A binder at this site must cover exposed hydrophobic side chains on helices while also accommodating proline-rich loops, open backbone groups and scattered charges. The target is a fumarylacetoacetate hydrolase family protein from Mycobacteriales, and its partner is a 92-residue minibinder.

Target sequence: MDHPLNPRTVWGTAGNYPTPEQSSAPPRPQLFIKNSNSVIGDGEPLRLSGSTARRVVCEGELAVVIGRECRRLASLDEAREAIAGYTVANDVTARDLQAVDGHWARAKGLDGFCPLGADLITPRNAPAWRDAVIRTTIDGRLVQETPVAKAYVGPEALIMWASAHFTLHPGDVFLVGTPDYLLPHREDAAVLRPGNTVQIRIEGIGTITTPVV

Starting binder: GLSDDDKKIAKAAKAFVDRFLVDTIDADEEEWKELKDALEDVIEALEKVDPPKAKSWRKLAKYYKARFDFRFGGDEEAPEIIFGMNASDADV

In silico complex, binder last:
Amino acid sequence: MDHPLNPRTVWGTAGNYPTPEQSSAPPRPQLFIKNSNSVIGDGEPLRLSGSTARRVVCEGELAVVIGRECRRLASLDEAREAIAGYTVANDVTARDLQAVDGHWARAKGLDGFCPLGADLITPRNAPAWRDAVIRTTIDGRLVQETPVAKAYVGPEALIMWASAHFTLHPGDVFLVGTPDYLLPHREDAAVLRPGNTVQIRIEGIGTITTPVV
Amino acid sequence: GLSDDDKKIAKAAKAFVDRFLVDTIDADEEEWKELKDALEDVIEALEKVDPPKAKSWRKLAKYYKARFDFRFGGDEEAPEIIFGMNASDADV
């Protein structure tokens, strides 16, 4: 069965949250594409057993779902009107493949590498972004905890910006970026293995749970 | 209460800030200088019309000046994110 949202395009956003390593380069988000075939629903398993990927990490993210065809949006209010709603996603990434490929299509696009919630919170019902805290756990252990408001480019501004370059279509999904991992373990704590259960919750938005097999 | 003229100023200021948040994403150094200066002018106009919102936008201007200094001025550390400066938190 296809995912209920059945996104035409899944856009990802890199570099949209601060990290301690940013010392000389200005923060500027970069867009990339996740293979839309990678999308799975809440509760569907991410299958890592037998995978060629050796270091797979979770990345909890706010997802924006486009509700209307739009191009060159002129205001943040127009961007909100074009948004069908918000949900939760996991930008699952094979770090080993990412390091060797130069492009991220494989590393972010393997089967099941985009767990995506299907229940949307409308822009009218969405929380203030400082209250929308992303919390990612693996087997109950917290690995990310950061409000969406820490994003350098917020969800509506991201959509407005993207629409200046691309026509956006109903069902298109934008992942707004992932915050840094908690100290002391950082990314090492976010590595996924068969037997883990990943949960990503964003206050006021939703929760997705992904068993890893 | 705002007058009709004051409402027009507030609407224009919001439209500018919406564009500012987006236009700075790809701006080069010269474009960023122009945007930063224009933001200050807009804030000065807004102070007469909606002083609480102008105060909030001065925080935004300070944050974006720090981002400019980091991006183009050789500063070694990224500026700390100020909660409430994201346009999706409504009243920026």

All structures and outcomes here are computed rather than measured, so read every binding effect as a prediction. Each round makes one swap in the parent, the best binder so far.

## Round 1: position 86

True or false: swapping N to D at position 86 is predicted to cost binding? True, so the parent stays. In the binder's tail loop, N86 grazes target V148, A149, A151, V153 and G154. The variant has no reliable pose, but a charge may be unwelcome beside these largely nonpolar residues.

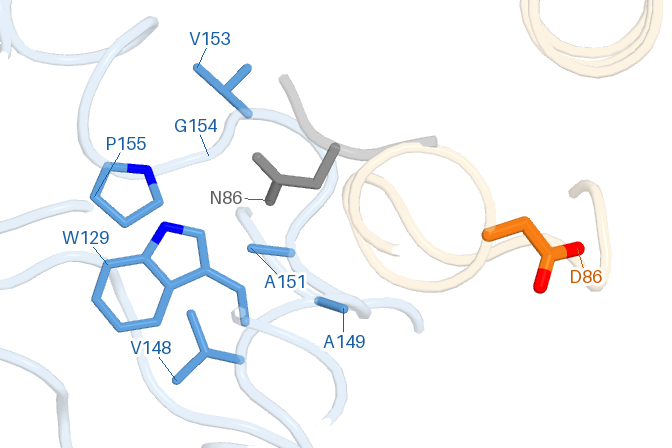
N to D at position 86, overlaid near target A149, A151 and V153, with the old side chain gray, the new one orange and target residues blue. These views use one predicted model apiece and draw its polar contacts as dashes; some don't hold up in repeat predictions, and the text doesn't count them.

## Round 2: position 14

Would K to N at position 14 be expected to raise or lower binding? Lower it, most likely. K14, on binder helix 1, forms a salt bridge with target D77, which a shorter, neutral side chain could not reproduce. The variant's placement is uncertain.

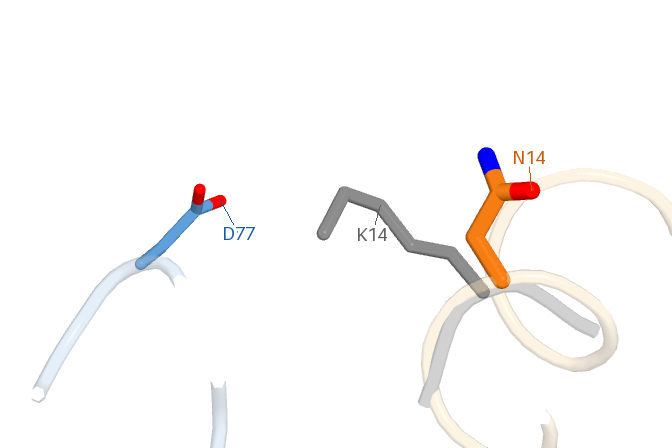
K to N at position 14, with target D77.

## Round 3: position 83

What does F to W at position 83 do to predicted affinity? It lowers it. F83, on binder helix 4, rests against target P147 and K150. The larger ring may not fit there, although no dependable pose confirms this.

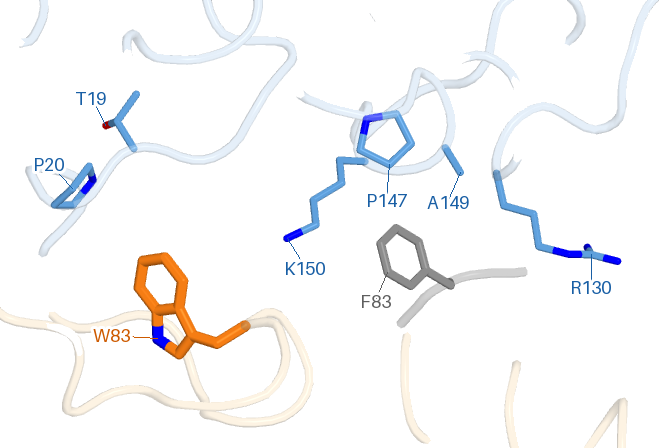
F to W at position 83, overlaid near target P147 and K150.

## Round 4: position 87

True or false: A to L at position 87 would weaken modelled binding? False; it gains binding and becomes the parent. This tail residue trades contact with target L76 for a light touch on target A149. As the pose shifts, binder I81 leaves target K150, while binder F83 gains packing against target P18 and T19 and a backbone hydrogen bond to K150. The benefit probably comes from this wider rearrangement.

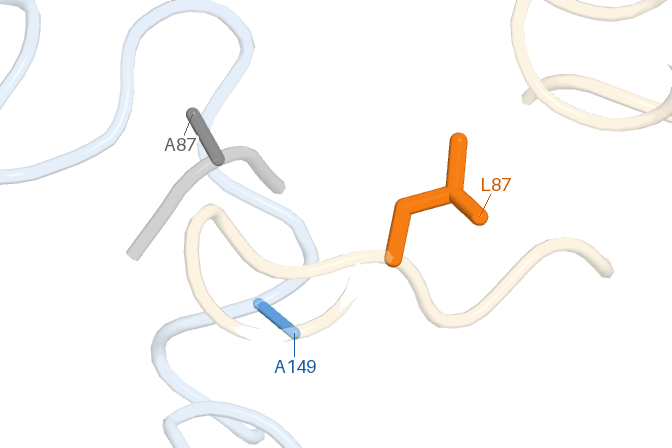
A to L at position 87, overlaid near target A149.

## Round 5: position 87

Relative to the parent, should L to Q at position 87 raise or lower computed binding? Lower it, most likely, so L87 stays. Where L87 only brushes target A149, Q87 hydrogen-bonds to the backbone of target Y152 and contacts V153. In the shifted pose, binder N86 bonds to the target A149 backbone, but binder F83 loses target T19. Added hydrogen bonds may not repay the cost of stripping water from a polar side chain.

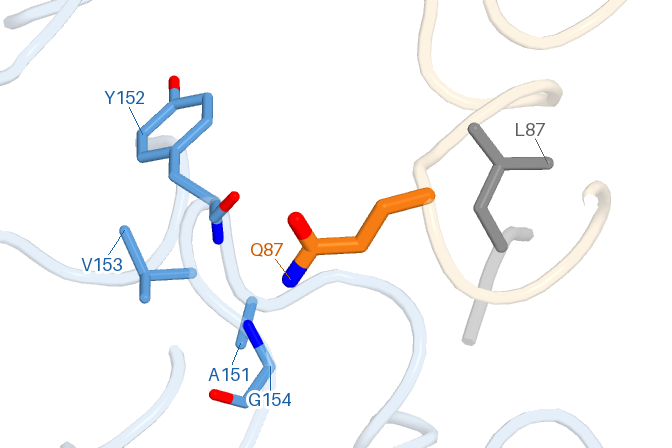
L to Q at position 87, overlaid near target Y152 and V153.

## Round 6: position 86

How does N to A at position 86 affect predicted affinity? It lowers it sharply. In the parent's tail, N86 now lies against target R130; the variant cannot be placed confidently. Since D also fares worse here, the neutral amide itself may matter.

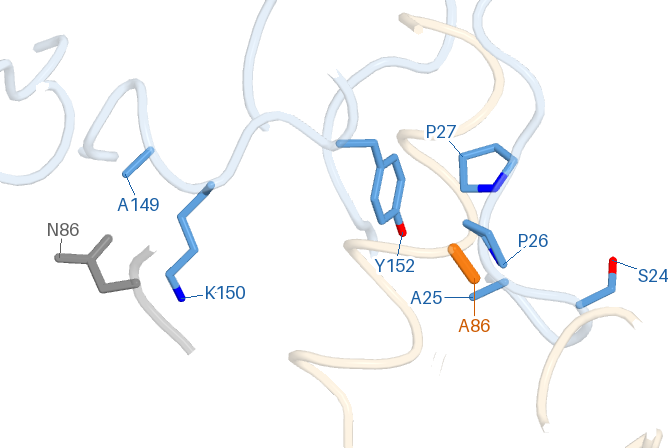
N to A at position 86, overlaid near target A149, K150 and Y152.

## Round 7: position 82

True or false: I to Y at position 82 is expected to cost binding? True, and the loss is large. I82, on binder helix 4, meets the nonpolar ring of target P18. A bulkier, hydroxyl-tipped side chain may crowd that spot, though the variant's pose is unresolved.

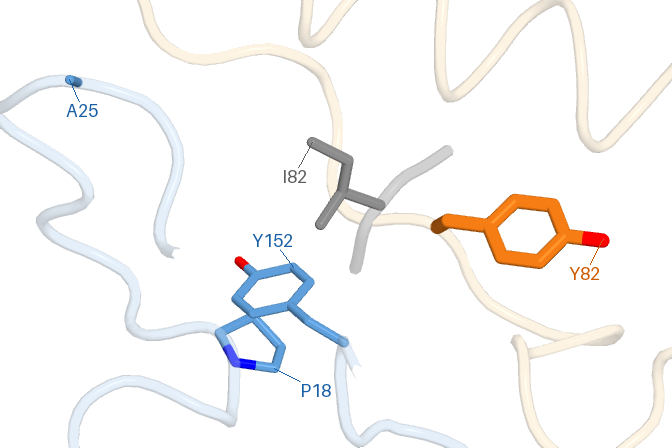
I to Y at position 82, with target P18, A25 and Y152.

## Round 8: position 67

Would R to Q at position 67 raise or lower modelled binding? Lower it, by a wide margin. R67, on binder helix 3, lies against target Y152 and hydrogen-bonds to its backbone. Q gives no convincing pose and may be too short to do both jobs.

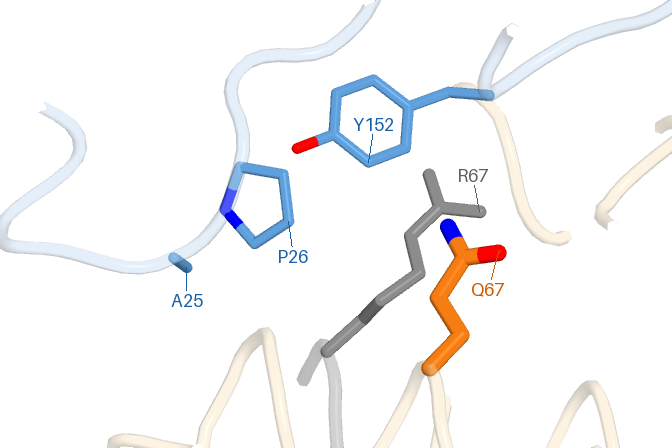
R to Q at position 67, with target A25, P26 and Y152.

## Round 9: position 21

What does L to M at position 21 do to computed affinity? It lowers it greatly. L21, on binder helix 1, only skims target L76 and A157, and the variant has no settled placement. Such light contacts do not explain so large a loss.

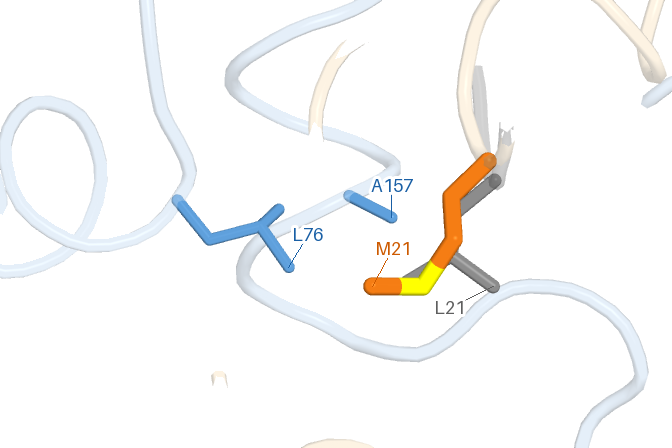
L to M at position 21, with target L76 and A157.

## Round 10: position 71

True or false: R to D at position 71 would reduce predicted binding? True. R71, on binder helix 3, contacts target P26 and R28, despite sharing R28's positive charge. D71 keeps only P26, and the pose moves: binder I81 gains target Y152, but binder F70 loses target Q22 and binder F83 loses target P18 and T19. The lost packing seems to outweigh any relief from repulsion.

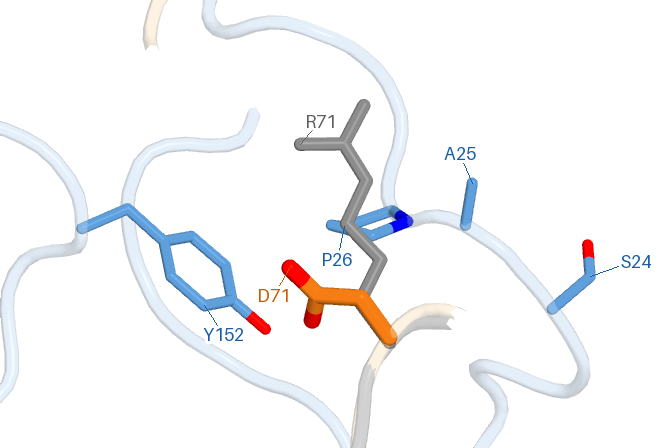
R to D at position 71, overlaid near target P26 and Y152.

## Round 11: position 19

Is R to L at position 19 expected to raise or lower binding? Lower it, and steeply. R19, on binder helix 1, leans on target M160. L might seem a natural partner for methionine, yet it yields no trustworthy pose. Arginine's reach or charge may matter, but the contact alone does not say.

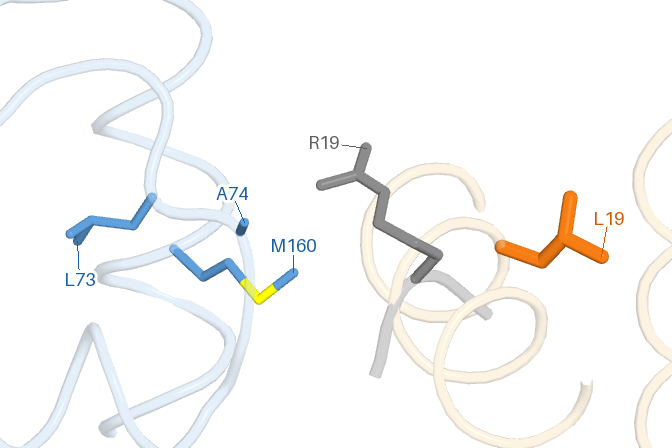
R to L at position 19, overlaid near target L73, A74 and M160.

## Round 12: position 18

What happens to modelled affinity with D to L at position 18? It falls a long way. D18, on binder helix 1, nestles against target S75 and L76 and hydrogen-bonds to the L76 backbone. A leucine side chain cannot make that bond, which may be why the variant lacks a clear pose.

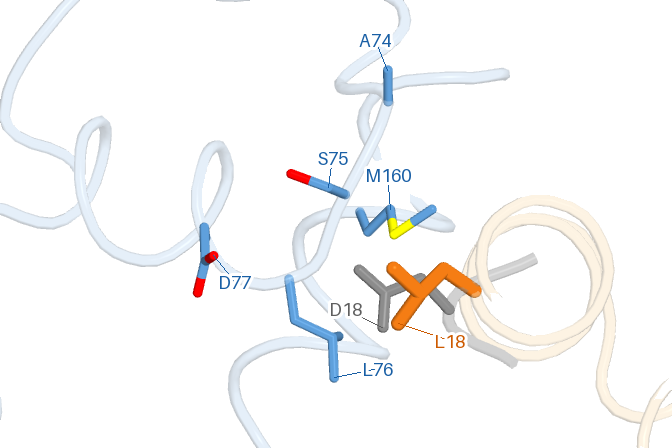
D to L at position 18, overlaid near target S75, L76 and D77.

## Round 13: position 79

True or false: P to K at position 79 is predicted to cost binding? False; the gain is large, and this becomes the parent. P79, on binder helix 4, has no lasting target contact. K79 reaches target P20, packing against it and hydrogen-bonding to the backbones of P20 and Q22. Its long, amine-tipped side chain suits exposed carbonyls, and removing proline may also steady the helix.

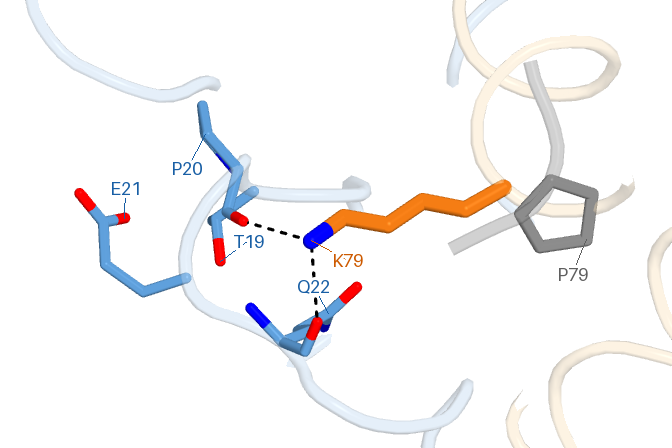
P to K at position 79, with target T19, P20, E21 and Q22.

## Round 14: position 21

Relative to the parent, would L to Y at position 21 raise or lower computed binding? Lower it, severely. On binder helix 1, L21 still sits at the edge of target L76 and A157, while Y gives no reliable pose. With both flexible M and bulky Y faring badly, leucine's shape may support the binder's own fold.

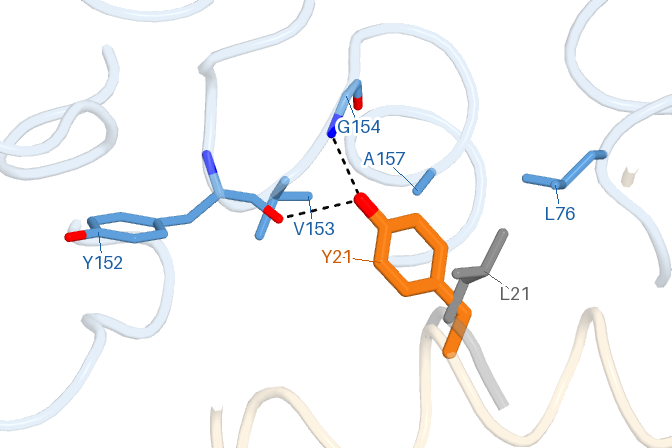
L to Y at position 21, with target L76, V153 and A157.

## Round 15: position 91

What does D to L at position 91 do to predicted affinity? It lowers it. D91, near the tail's end, forms a salt bridge with target R130, whereas L91 finds no steady partner. Binder R71 trades a hydrogen bond to the target P27 backbone for contact with P26, and binder N86 gains target K150. Losing the charge pair is the likeliest cause.

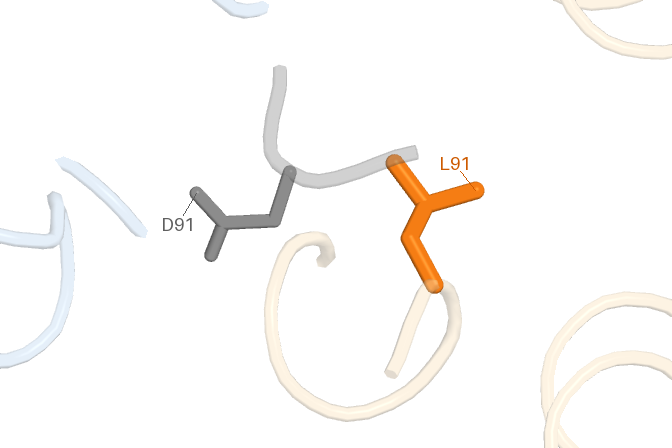
D to L at position 91, overlaid, with no target residue close enough to draw.

## Round 16: position 18

True or false: D to G at position 18 would cost modelled binding? True, a great deal of it. On binder helix 1, packing against target S75 and L76 and the bond to the L76 backbone give way to faint contact with target L76 and M160. A salt bridge gained between binder K14 and target D77 does not compensate. Both G and L lack the carboxylate, suggesting that it is what counts.

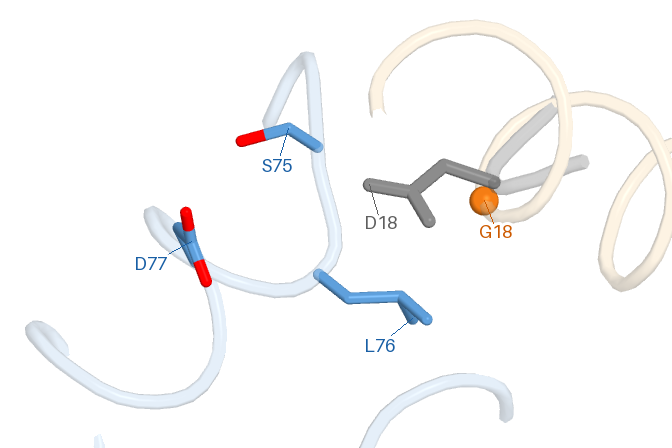
D to G at position 18, with target S75, L76 and D77.

## Round 17: position 90

Would A to F at position 90 be expected to raise or lower binding? Raise it, most likely, and the swap is kept. In the tail, A90 touches target W129, whereas F90 hydrogen-bonds through its backbone to target R130. Binder L87 gains target W129, binder N86 gains target K150, and binder R71 gains target P26 while losing its bond to P27. Binder F70 and K79 lose packing against target A25 and P20, respectively. The ring has no steady target partner, so it may help by reseating the tail.

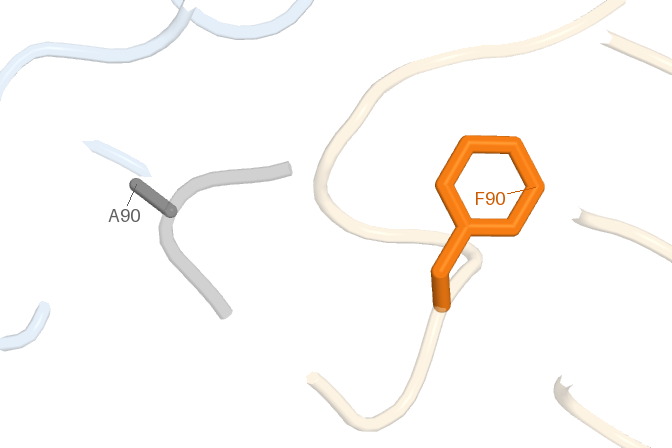
A to F at position 90, overlaid, with no target residue near enough to show.

## Round 18: position 87

How does L to S at position 87 change computed affinity? It lowers it drastically. The tail's L87 now sits against target W129, A149 and A151, with its backbone bonded to target R130 and A149. The variant cannot be placed reliably. Since A, Q and S all trail L, a sizeable hydrophobic side chain appears to suit this position.

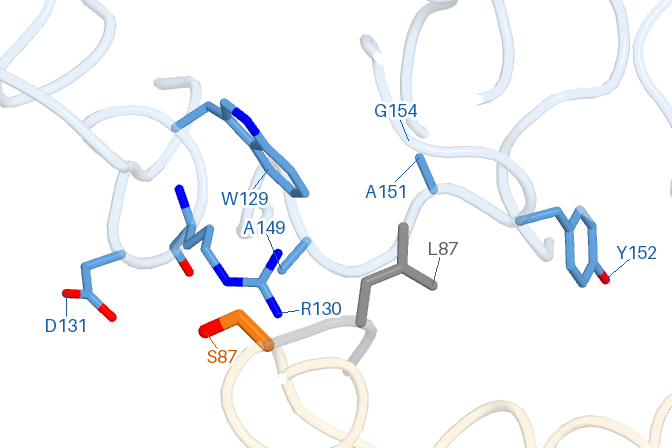
L to S at position 87, overlaid near target W129, R130, A149 and A151.

## What the target wants

The best design comes from round 17 and carries K79, L87 and F90. It is predicted to bind far better than the start, with a confidently modelled interface.

Final binder: GLSDDDKKIAKAAKAFVDRFLVDTIDADEEEWKELKDALEDVIEALEKVDPPKAKSWRKLAKYYKARFDFRFGGDEEAKEIIFGMNLSDFDV

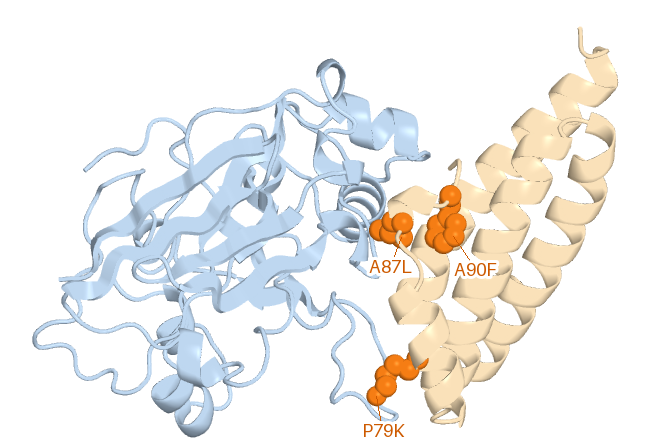
The final complex, with the target pale blue, the binder pale orange and side chains that differ from the start as orange spheres.

On binder helix 1, the predictions favor a carboxylate at 18 for the target L76 backbone, arginine at 19 against target M160, and leucine at 21. Binder V22, I25 and D26 cover target W161, though no swap tests them. Helix 3 does best with long arginines at 67 and 71, facing target Y152 and P26. On helix 4, the preference is for lysine at 79 to reach backbone carbonyls, with nonpolar I82 and F83 around target P18.

In the tail, the predictions favor a neutral amide at 86, leucine at 87 and phenylalanine at 90, with the binder's backbone bonding to target R130, A149 and K150. They also favor keeping binder K14 and D91, although neither salt bridge appears in the final interface. They argue against enlarging 21, 82 or 83, making 87 polar, trading the charged residues at 18, 19 or 91 for leucine, and reversing the charge at 71 merely because a like charge lies nearby.